The target was the large ribosomal RNA subunit accumulation protein YceD from Sphaerotilaceae.

Target sequence: MKAELNWKPERLDVEAFAKQGARLAGEWPASELTRWVESNLPDQALVPVQWTLTGEWRKSVGAAPEVWLHLDVGAAARLCCQRCLQAFEQQIRFERAFRFVRDEATALELDPEAEEDLLVLSRSFDARELVEDELLLALPIVPMHDDCEPPPIPQGEPEPEQQAEVKPNPFAVLAALRAEPKK

Starting nanobody (VHH), numbered sequentially along the chain: QVQLVESGGGMVQPGGSLRLSCAASGFTKSDYGMSWVRRAPGKGPEWVSTIAVIFMFFSYADSVKGRFTISRDNAKNTLYLQMNSLKPEDTALYYCTASEPVGGYYMQDEPSYWGQGTQVTVSS

This is the structural model for those sequences.
């Protein structure tokens, strides 16, 4: 009976997974990801989070093989647009790669020079928690859906003379400096 | 009983295109995952692409990203692989595979069901 797979994403032996070059896929009902649910508007039921975990045993000439775990994640977030103030659905899709090292000392030694994200090996790694962490990090800081307009100024309000002196938000200035103009 | 029948293979010159089809039958549920796996001469199986139960989630091997497109027609229970900009290294026997989830998960590299394969040959 094939009631169980070789691997469980909640208790993953990442080194063994990588050595086999295994590819595990599935979906979680949003209800299994409590922090994800709490980061979304409750206006509609959330669709399941879809994921693929891929193990890689990366061989190098003259060096010990590296243990890698690759995430490919898809989800739909229910967010409030900060331009038009209406609820909308934001598609979330990302790929991430993590290199696993033997212990924290090795991770600290490599971290200043590593471009990749480093994690410490565990025979019972919680990849579901990792995917949820990455989902939360993938959420936009200022959600805005495409092609929307700000709400109209309410009729009958007094002239917003005092409101014409909008003080700059320091973070808005920082965001403007990072933006590149489109041609 | 589950059957997966591939078609659409053939010979094509580098830069050409082919569209593979896989007719699926015999499944009692519609929540299975489908993948294309290929086996080049002298090599083991290589995962190519997967389409999940929900159509918004597609994944591809790095070697085919941007050139291959997977799709599924649920009404006809048919899986497709559109292959563009074909290279000689794409020459392989292409298998349609399917996996039924166990506890909500399935192995993409150890599928539950395999088709017979369809040959794709890319040469001058």
């Amino acid at each position: 009976m094939k009631a169980e797979l070789n691997w469980k994403p909640e208790r993953l032996d990442v080194e063994a997974f990588a050595k086999q070059g295994a590819r595990l896929a599935g979906e979680w009902p949003a209800s299994e990801l409590t922090r994800w649910v709490e980061s979304n508007l409750p206006d509609q039921a959330l669709v399941p989070v879809q994921w693929t975990l891929t193990g890689e045993w990366r061989k190098s000439v003259g060096a010990a093989p590296e243990v890698w775990l690759h995430l490919d994640v898809g989800a739909a977030a229910r967010l409030c647009c900060q331009r038009c103030l209406q609820a909308f659905e934001q598609q979330i899709r990302f790929e991430r790669a993590f290199r696993f090292v033997r212990d924290e000392a090795t991770a600290l030694e490599l971290d200043p020079e590593a471009e990749e994200d480093l994690l410490v090996l565990s025979r019972s790694f919680d990849a579901r928690e990792l995917v949820e962490d990455e989902l939360l990090l993938a959420l936009p800081i200022v959600p805005m859906h495409d092609d929307c307009e700000p709400p109209p100024i309410p009729q009958g309000e007094p002239e917003p003379e005092q409101q014409a002196e909008v003080k700059p938000n320091p973070f808005a200035v920082l965001a403007a400096l990072r933006a590149e103009p489109k041609k | 009983q589950v059957q997966l029948v591939e078609s659409g293979g053939g010979m094509v010159q580098p830069g050409g295109s082919l569209r593979l089809s896989c007719a699926a039958s015999g499944f009692t549920k519609s929540d299975y995952g489908m993948s294309w796996v290929r086996r080049a001469p002298g090599k083991g199986p290589e995962w190519v692409s997967t389409i999940a139960v929900i159509f918004m989630f597609f994944s591809y091997a790095d070697s085919v990203k941007g050139r291959f497109t997977i799709s599924r027609d649920n009404a006809k229970n048919t899986l497709y692989l559109q292959m563009n900009s074909l290279k000689p290294e794409d020459t392989a026997l292409y298998y349609c595979t399917a996996s039924e989830p166990v506890g909500g998960y399935y192995m993409q590299d150890e599928p539950s069901y395999w088709g017979q394969g369809t040959q794709v040959t890319v040469s001058s």

All structures and binding outcomes here were computed, and none was measured.

The first candidate tried Q to L at position 108, in CDR3, and predicted binding rose sharply. The glutamine had paired backbone to backbone with target R23, made a further hydrogen bond to it and rested against target A25. Leucine kept the backbone pairing and packed against both residues, while binder F55 gained a contact with target Q50. Nonpolar packing along this target strand seems to have been worth more than the lost hydrogen bond. This candidate became the parent, the design on which further mutations were made.

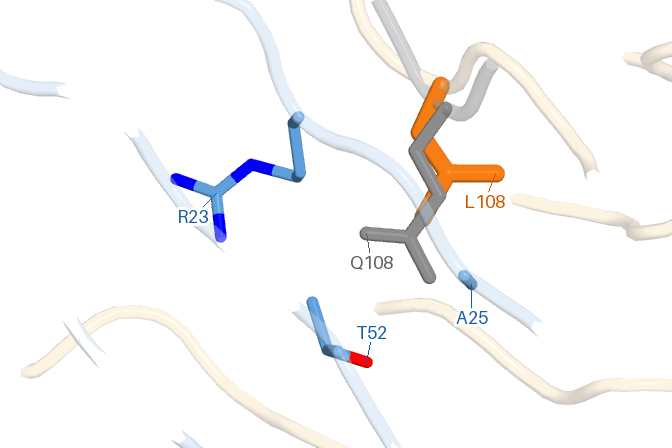
Q to L at position 108 beside target R23, A25 and T52, with the old side chain gray, the new one orange and target residues blue. These views use one predicted model apiece and draw its polar contacts as dashes; only those that persist from model to model count as bonds in the text.

For the variant with D to P at position 109, in CDR3, predicted affinity fell far below the parent's. The aspartate had lain against target A22 and hydrogen-bonded to the backbone of target R23. With proline, the binder could not be placed reliably. Proline's side chain cannot make that bond, and its ring may also have distorted the backbone next to binder L108. D109 was kept.

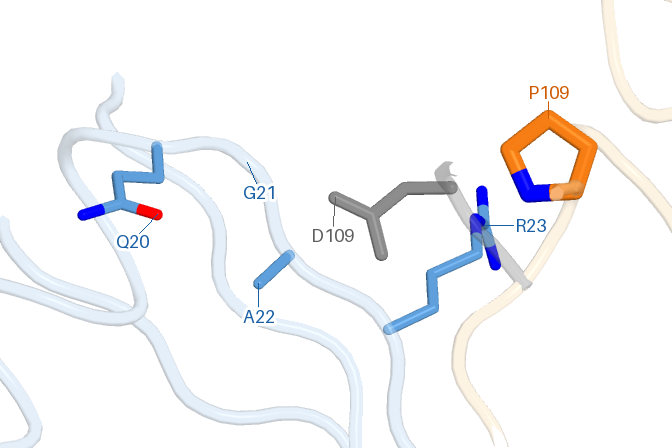
D to P at position 109, with target Q20, G21, A22 and R23.

Following Y to R at position 105, in CDR3, the modelled complex was much less stable. The tyrosine had sat among target P9, L24 and W51 and hydrogen-bonded to target W28. Arginine reached the same packing partners, plus target K8 and the backbone of W7, but lost the W28 bond, and binder F55 came away from target E27 and Q50. This largely hydrophobic patch probably suited an aromatic ring better than a charged group. The parent was unchanged.

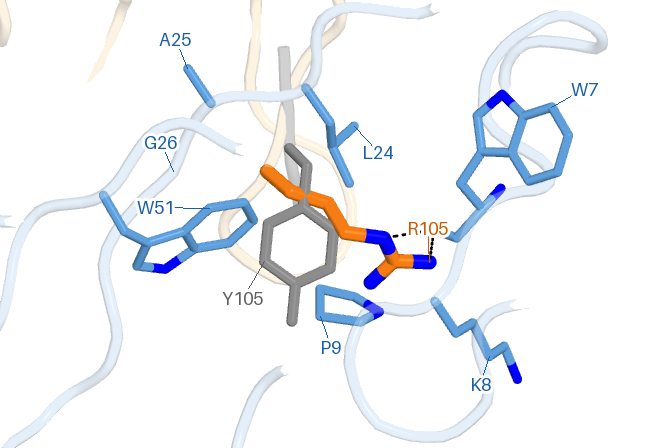
Y to R at position 105, with target residues including W7, K8, P9, L24 and W51.

The next candidate tried F to T at position 58, in CDR2, and predicted binding rose. Both residues hydrogen-bonded to target R93 through their own backbone, so the local contact did not explain the gain. Elsewhere, binder V102 and Y105 picked up target E4 and L5, while binder F55 and M107 lost target E27 and W7, respectively. A small, β-branched threonine may have supported an extended backbone where the ring had no steady packing partner on the target. T58 was carried forward with L108.

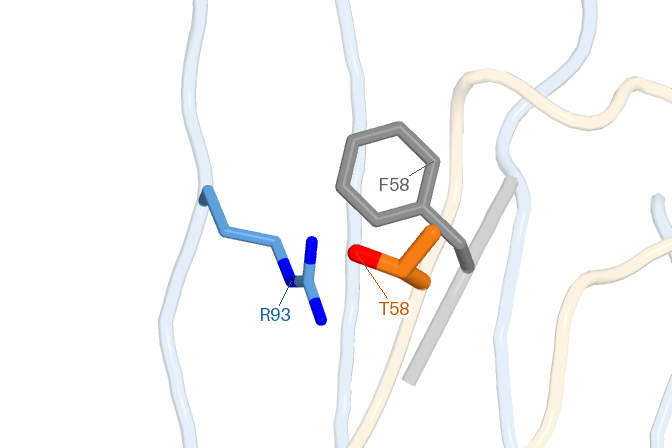
F to T at position 58, with target R93.

With D to G at position 109, computed affinity fell steeply relative to the parent. In this parent the aspartate hydrogen-bonded to target Q20 as well as the R23 backbone, and touched A22. Glycine made no lasting contact and the binder shifted, losing the hydrogen bonds from its Y105 to target W28 and its E110 to target Q20. The aspartate side chain apparently helped to hold CDR3 in place, and it was retained.

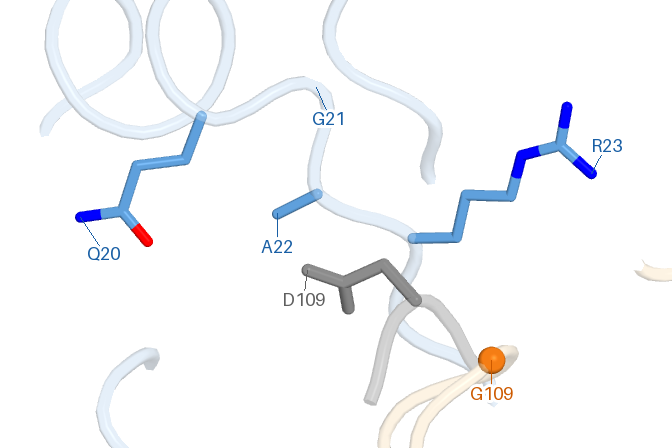
D to G at position 109, with target Q20, G21, A22 and R23.

After M to N at position 56, in CDR2, the predicted complex was about as stable as before. Neither residue engaged the target consistently, which may be why exchanging a hydrophobic side chain for a polar one mattered so little. Neighbouring binder F57 gained a contact with target W51, without evident benefit. The mutation was not adopted.

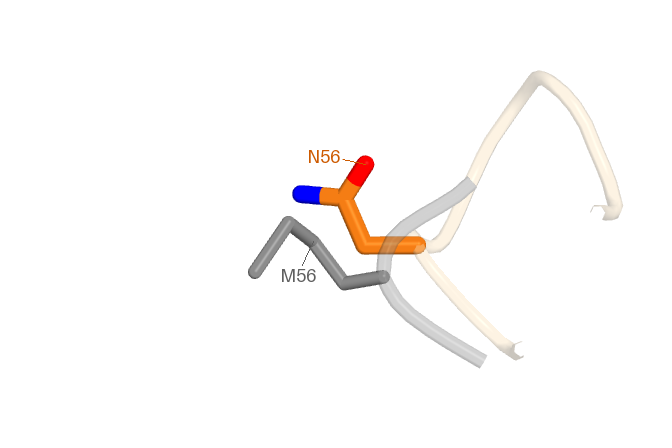
M to N at position 56, with no target residue near enough to be drawn.

Another candidate tried S to D at position 112, in CDR3, and modelled binding improved. The serine had no regular partner on the target, whereas aspartate formed a salt bridge with target K2. Binder F55 also gained packing on target E27 and P48, and binder F57 on target W51, although binder V102 lost target E4 and binder Y105 its bond to target W28. The new charge pair was the likeliest source of the gain, since it put an idle position to work. D112 joined L108 and T58 in the parent.

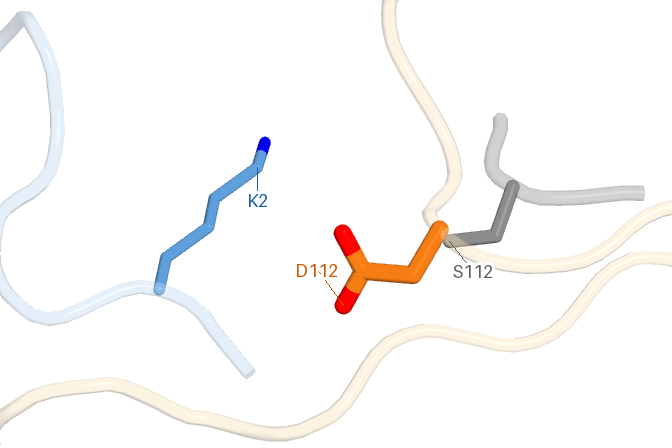
S to D at position 112, with target K2.

For T to W at position 58, predicted affinity was lower than the parent's. The backbone hydrogen bond to target R93 survived, and the indole added no contact of its own. Other contacts rearranged, with some gains, but binder F57 lost target W51 and binder G104 lost its backbone pairing with target E27. As with the original phenylalanine, a bulky ring seemed to suit this position less than threonine, perhaps through its effect on neighbouring residues. T58 stayed.

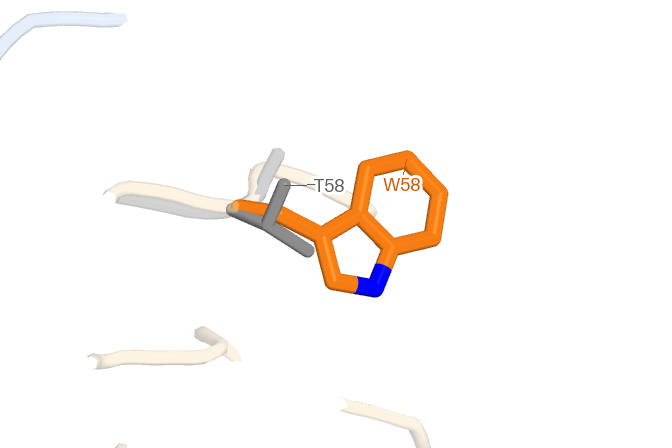
T to W at position 58, with no target residue close enough to show.

Following V to K at position 102, in CDR3, the computed complex was far less stable. Valine had packed against target K2 and L5, near the N terminus, while lysine only grazed L5. The loss of compact hydrophobic packing probably accounted for the drop, and a positive charge near target K2 may have added to it. The parent kept V102.

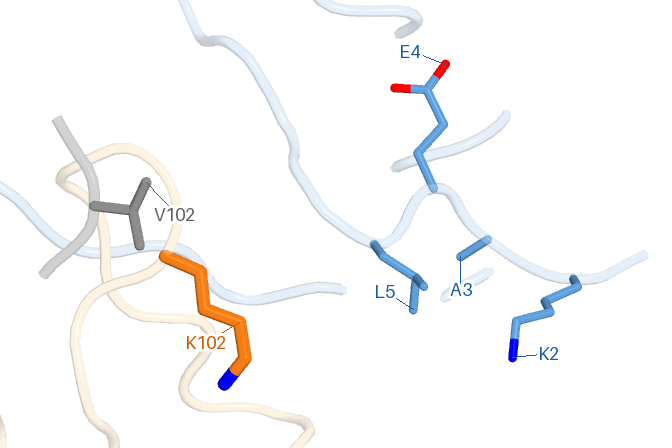
V to K at position 102, with target K2, A3, E4 and L5.

A further candidate tried F to K at position 55, in CDR2, and predicted binding held roughly steady. The ring had spread over target E27, V47, P48 and Q50, and lysine retained only Q50. The contacts did not explain why this cost so little, though those of F55 had come and gone in earlier candidates, suggesting a loosely held part of the interface. The parent remained as it was.

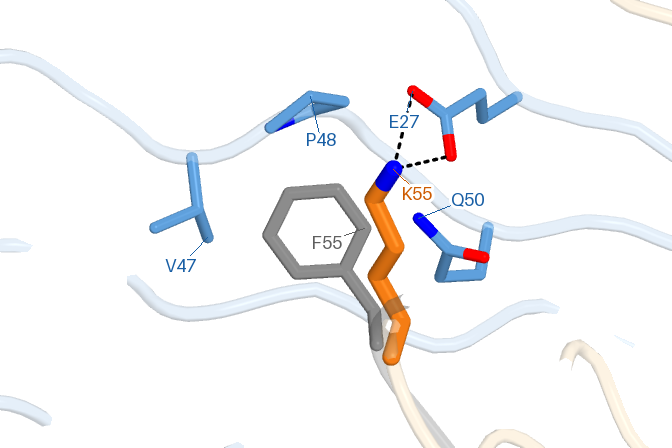
F to K at position 55, with target E27, V47, P48 and Q50.

In the variant with F to E at position 57, in CDR2, expected affinity dropped far below the parent's. The phenylalanine had nestled among target Q50, W51, D72, V73, G74 and R93, bridging several strands. Glutamate merely brushed Q50 and R93, and binder G104 and Y105 lost their hydrogen bonds to the backbones of target E27 and W7. A carboxylate presumably could not replace the ring's broad nonpolar face, particularly near the acidic target D72. The mutation was discarded.

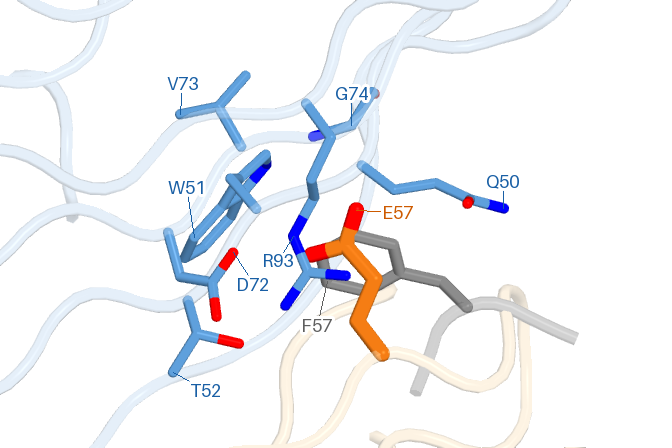
F to E at position 57, with target residues including Q50, W51, D72, V73, G74 and R93.

After S to Q at position 59, in CDR2, the modelled complex was less stable. Serine had made only glancing contact with target T52, D72 and R93. Glutamine packed against T52 and hydrogen-bonded to it, but binder Y105 lost its bond to the target W7 backbone and binder M107 left target L24. Making room for the longer side chain may have unsettled CDR3 enough to outweigh the new hydrogen bond. S59 was kept.

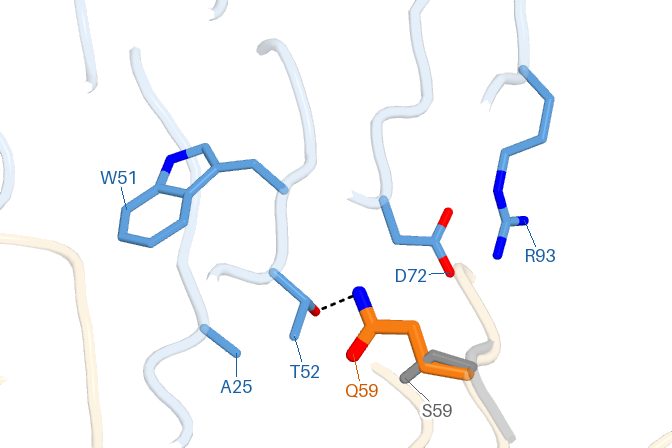
S to Q at position 59, with target A25, W51, T52, D72 and R93.

The next candidate tried F to K at position 57, and predicted binding dropped sharply. Lysine preserved the packing on target Q50, D72, V73 and R93, and added a hydrogen bond to target T52 and a salt bridge with D72. However, it lost the ring's contacts with target W51 and G74 and brought a positive charge close to R93. The polar gains apparently did not repay that repulsion and the cost of stripping water from a charged group. F57 remained.

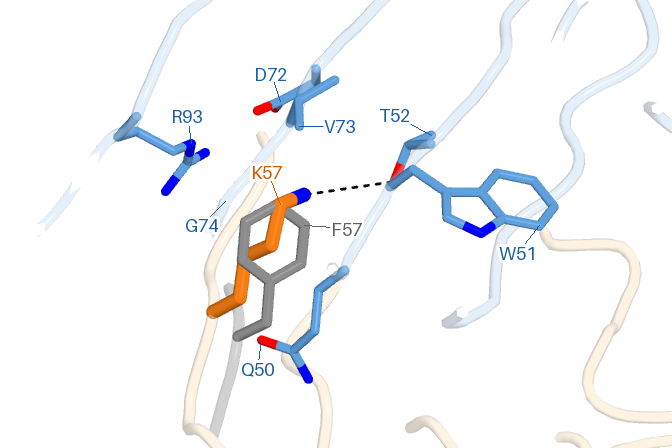
F to K at position 57, with target residues including W51, T52, D72, G74 and R93.

For F to D at position 57, computed affinity was much lower than the parent's. Aspartate formed a salt bridge with target R93 but reproduced none of the ring's packing. In CDR3, binder G104, Y105 and M107 lost contacts with target E27, W7 and L24, respectively. Together with the glutamate and lysine candidates, this suggested that the site favored a broad hydrophobic side chain over either charge, despite the charged residues lining it. The parent was unchanged.

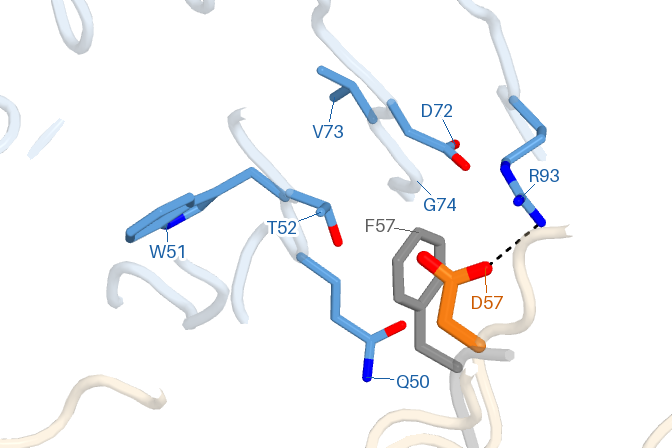
F to D at position 57, with target residues including Q50, W51, D72 and R93.

Following M to K at position 107, in CDR3, the predicted complex lost stability. Methionine had lain against target W7 and L24. Lysine instead touched target L5 and hydrogen-bonded to target N6, while binder L108 picked up the contact with L24. The charged side chain seems to have turned away from a hydrophobic surface that methionine covered well. M107 was retained.

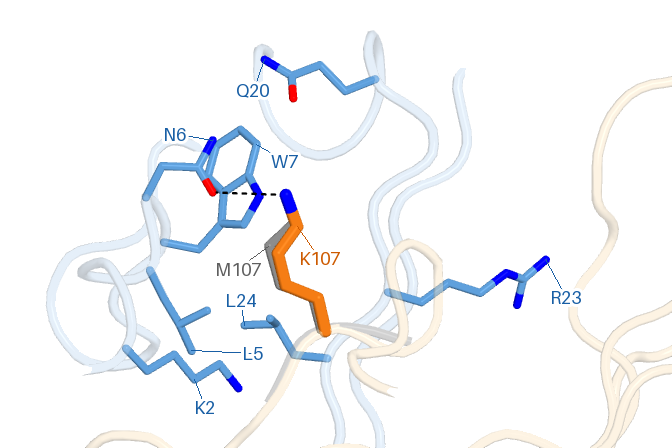
M to K at position 107, with target residues including L5, N6, W7 and L24.

Another candidate tried A to G at position 52, in CDR2, and modelled binding weakened. Alanine had only skimmed target Q50, and glycine had no persistent contact. The nearby loop adjusted: binder I54 replaced F55 against target E27, and the backbone of binder F57 hydrogen-bonded to Q50. These changes did not clearly explain the loss, but glycine may have made CDR2 more flexible and costlier to order. A52 stayed.

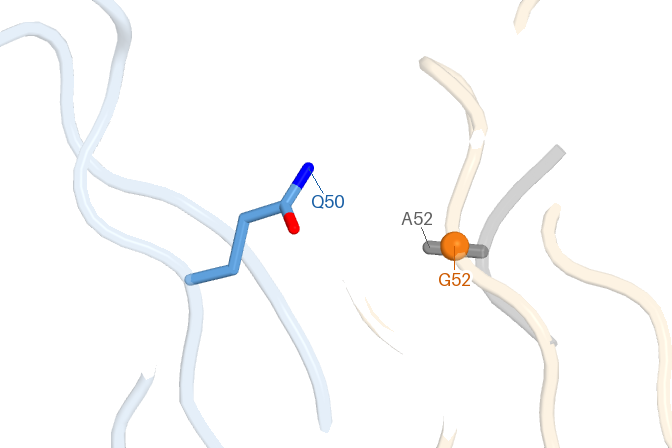
A to G at position 52, with target Q50.

With T to Q at position 58, predicted affinity fell relative to the parent. The backbone bond to target R93 again persisted. Binder Y105 traded its hydrogen bond to target W7 for one to W28 and binder E110 gained one to target K2, while binder F55 lost target P48 and binder G104 lost target E27. Glutamine, phenylalanine and tryptophan all trailed threonine, which pointed to small size or β-branching more than to polarity alone. The mutation was not carried forward.

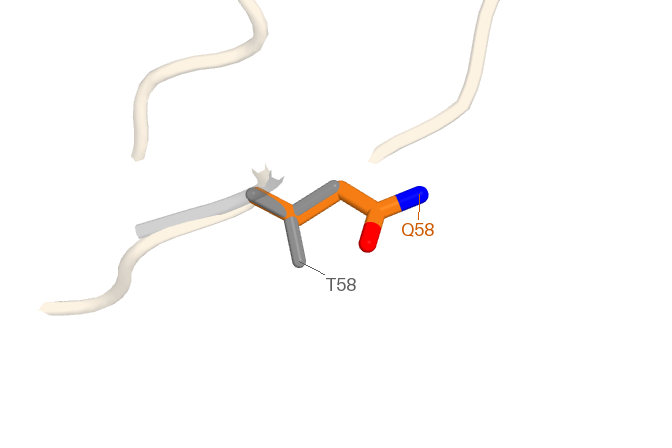
T to Q at position 58, with no target residue near enough to appear.

After D to Y at position 109, the computed complex was far less stable. No dependable binding arrangement emerged, so the tyrosine's contacts could not be assigned. Its ring was probably unable to reproduce the aspartate's close fit against target A22 and its hydrogen bonds to target Q20 and the R23 backbone. As with proline and glycine, the common loss was a short side chain that accepts hydrogen bonds. D109 was kept.

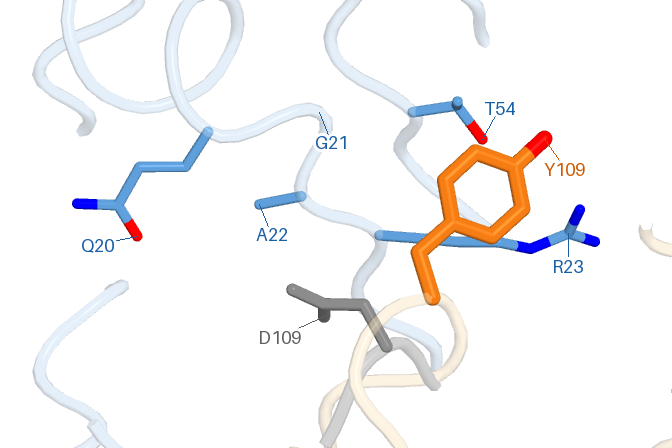
D to Y at position 109, with target Q20, G21, A22, R23 and T54.

The best design overall combined Q to L at position 108, F to T at position 58 and S to D at position 112. Its interface was modelled with confidence, and it was predicted to bind far better than the starting nanobody.

Final sequence: QVQLVESGGGMVQPGGSLRLSCAASGFTKSDYGMSWVRRAPGKGPEWVSTIAVIFMFTSYADSVKGRFTISRDNAKNTLYLQMNSLKPEDTALYYCTASEPVGGYYMLDEPDYWGQGTQVTVSS

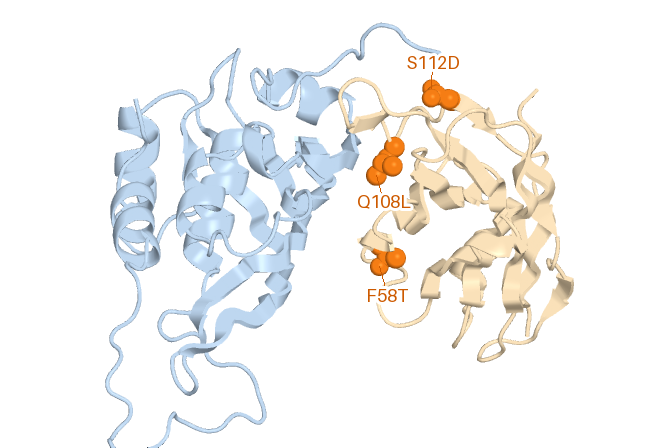
The whole final complex, with the target pale blue, the binder pale orange and the side chains that differ from the start as orange spheres.

The predictions favored a binder whose CDR3 paired with a target strand, joining the backbones of binder G104, Y106 and L108 to those of target E27, A25 and R23. Around that pairing they favored hydrophobic side chains: leucine at 108 against target R23 and A25, methionine at 107 against target W7 and L24, tyrosine at 105 among target P9, L24 and W51, and valine at 102 against target L5. Aspartate was preferred at 109, for hydrogen bonds to target Q20 and the R23 backbone, and at 112, for a salt bridge with target K2.

In CDR2, the predictions favored phenylalanine at 57 across the target surface between Q50 and R93, with compact residues nearby: threonine at 58, serine at 59 and alanine at 52. Binder positions 55 and 56 each tolerated the polar replacement tried. Framework W47 and K65 met target R23 and E95 but were not varied. The changes to avoid, on these predictions, were replacing binder D109, placing either charge at 57 or a positive charge at 102, 105 or 107, enlarging 58 or 59, and putting glycine at 52. A new hydrogen bond or salt bridge did not make up for displacing a well-seated hydrophobic side chain.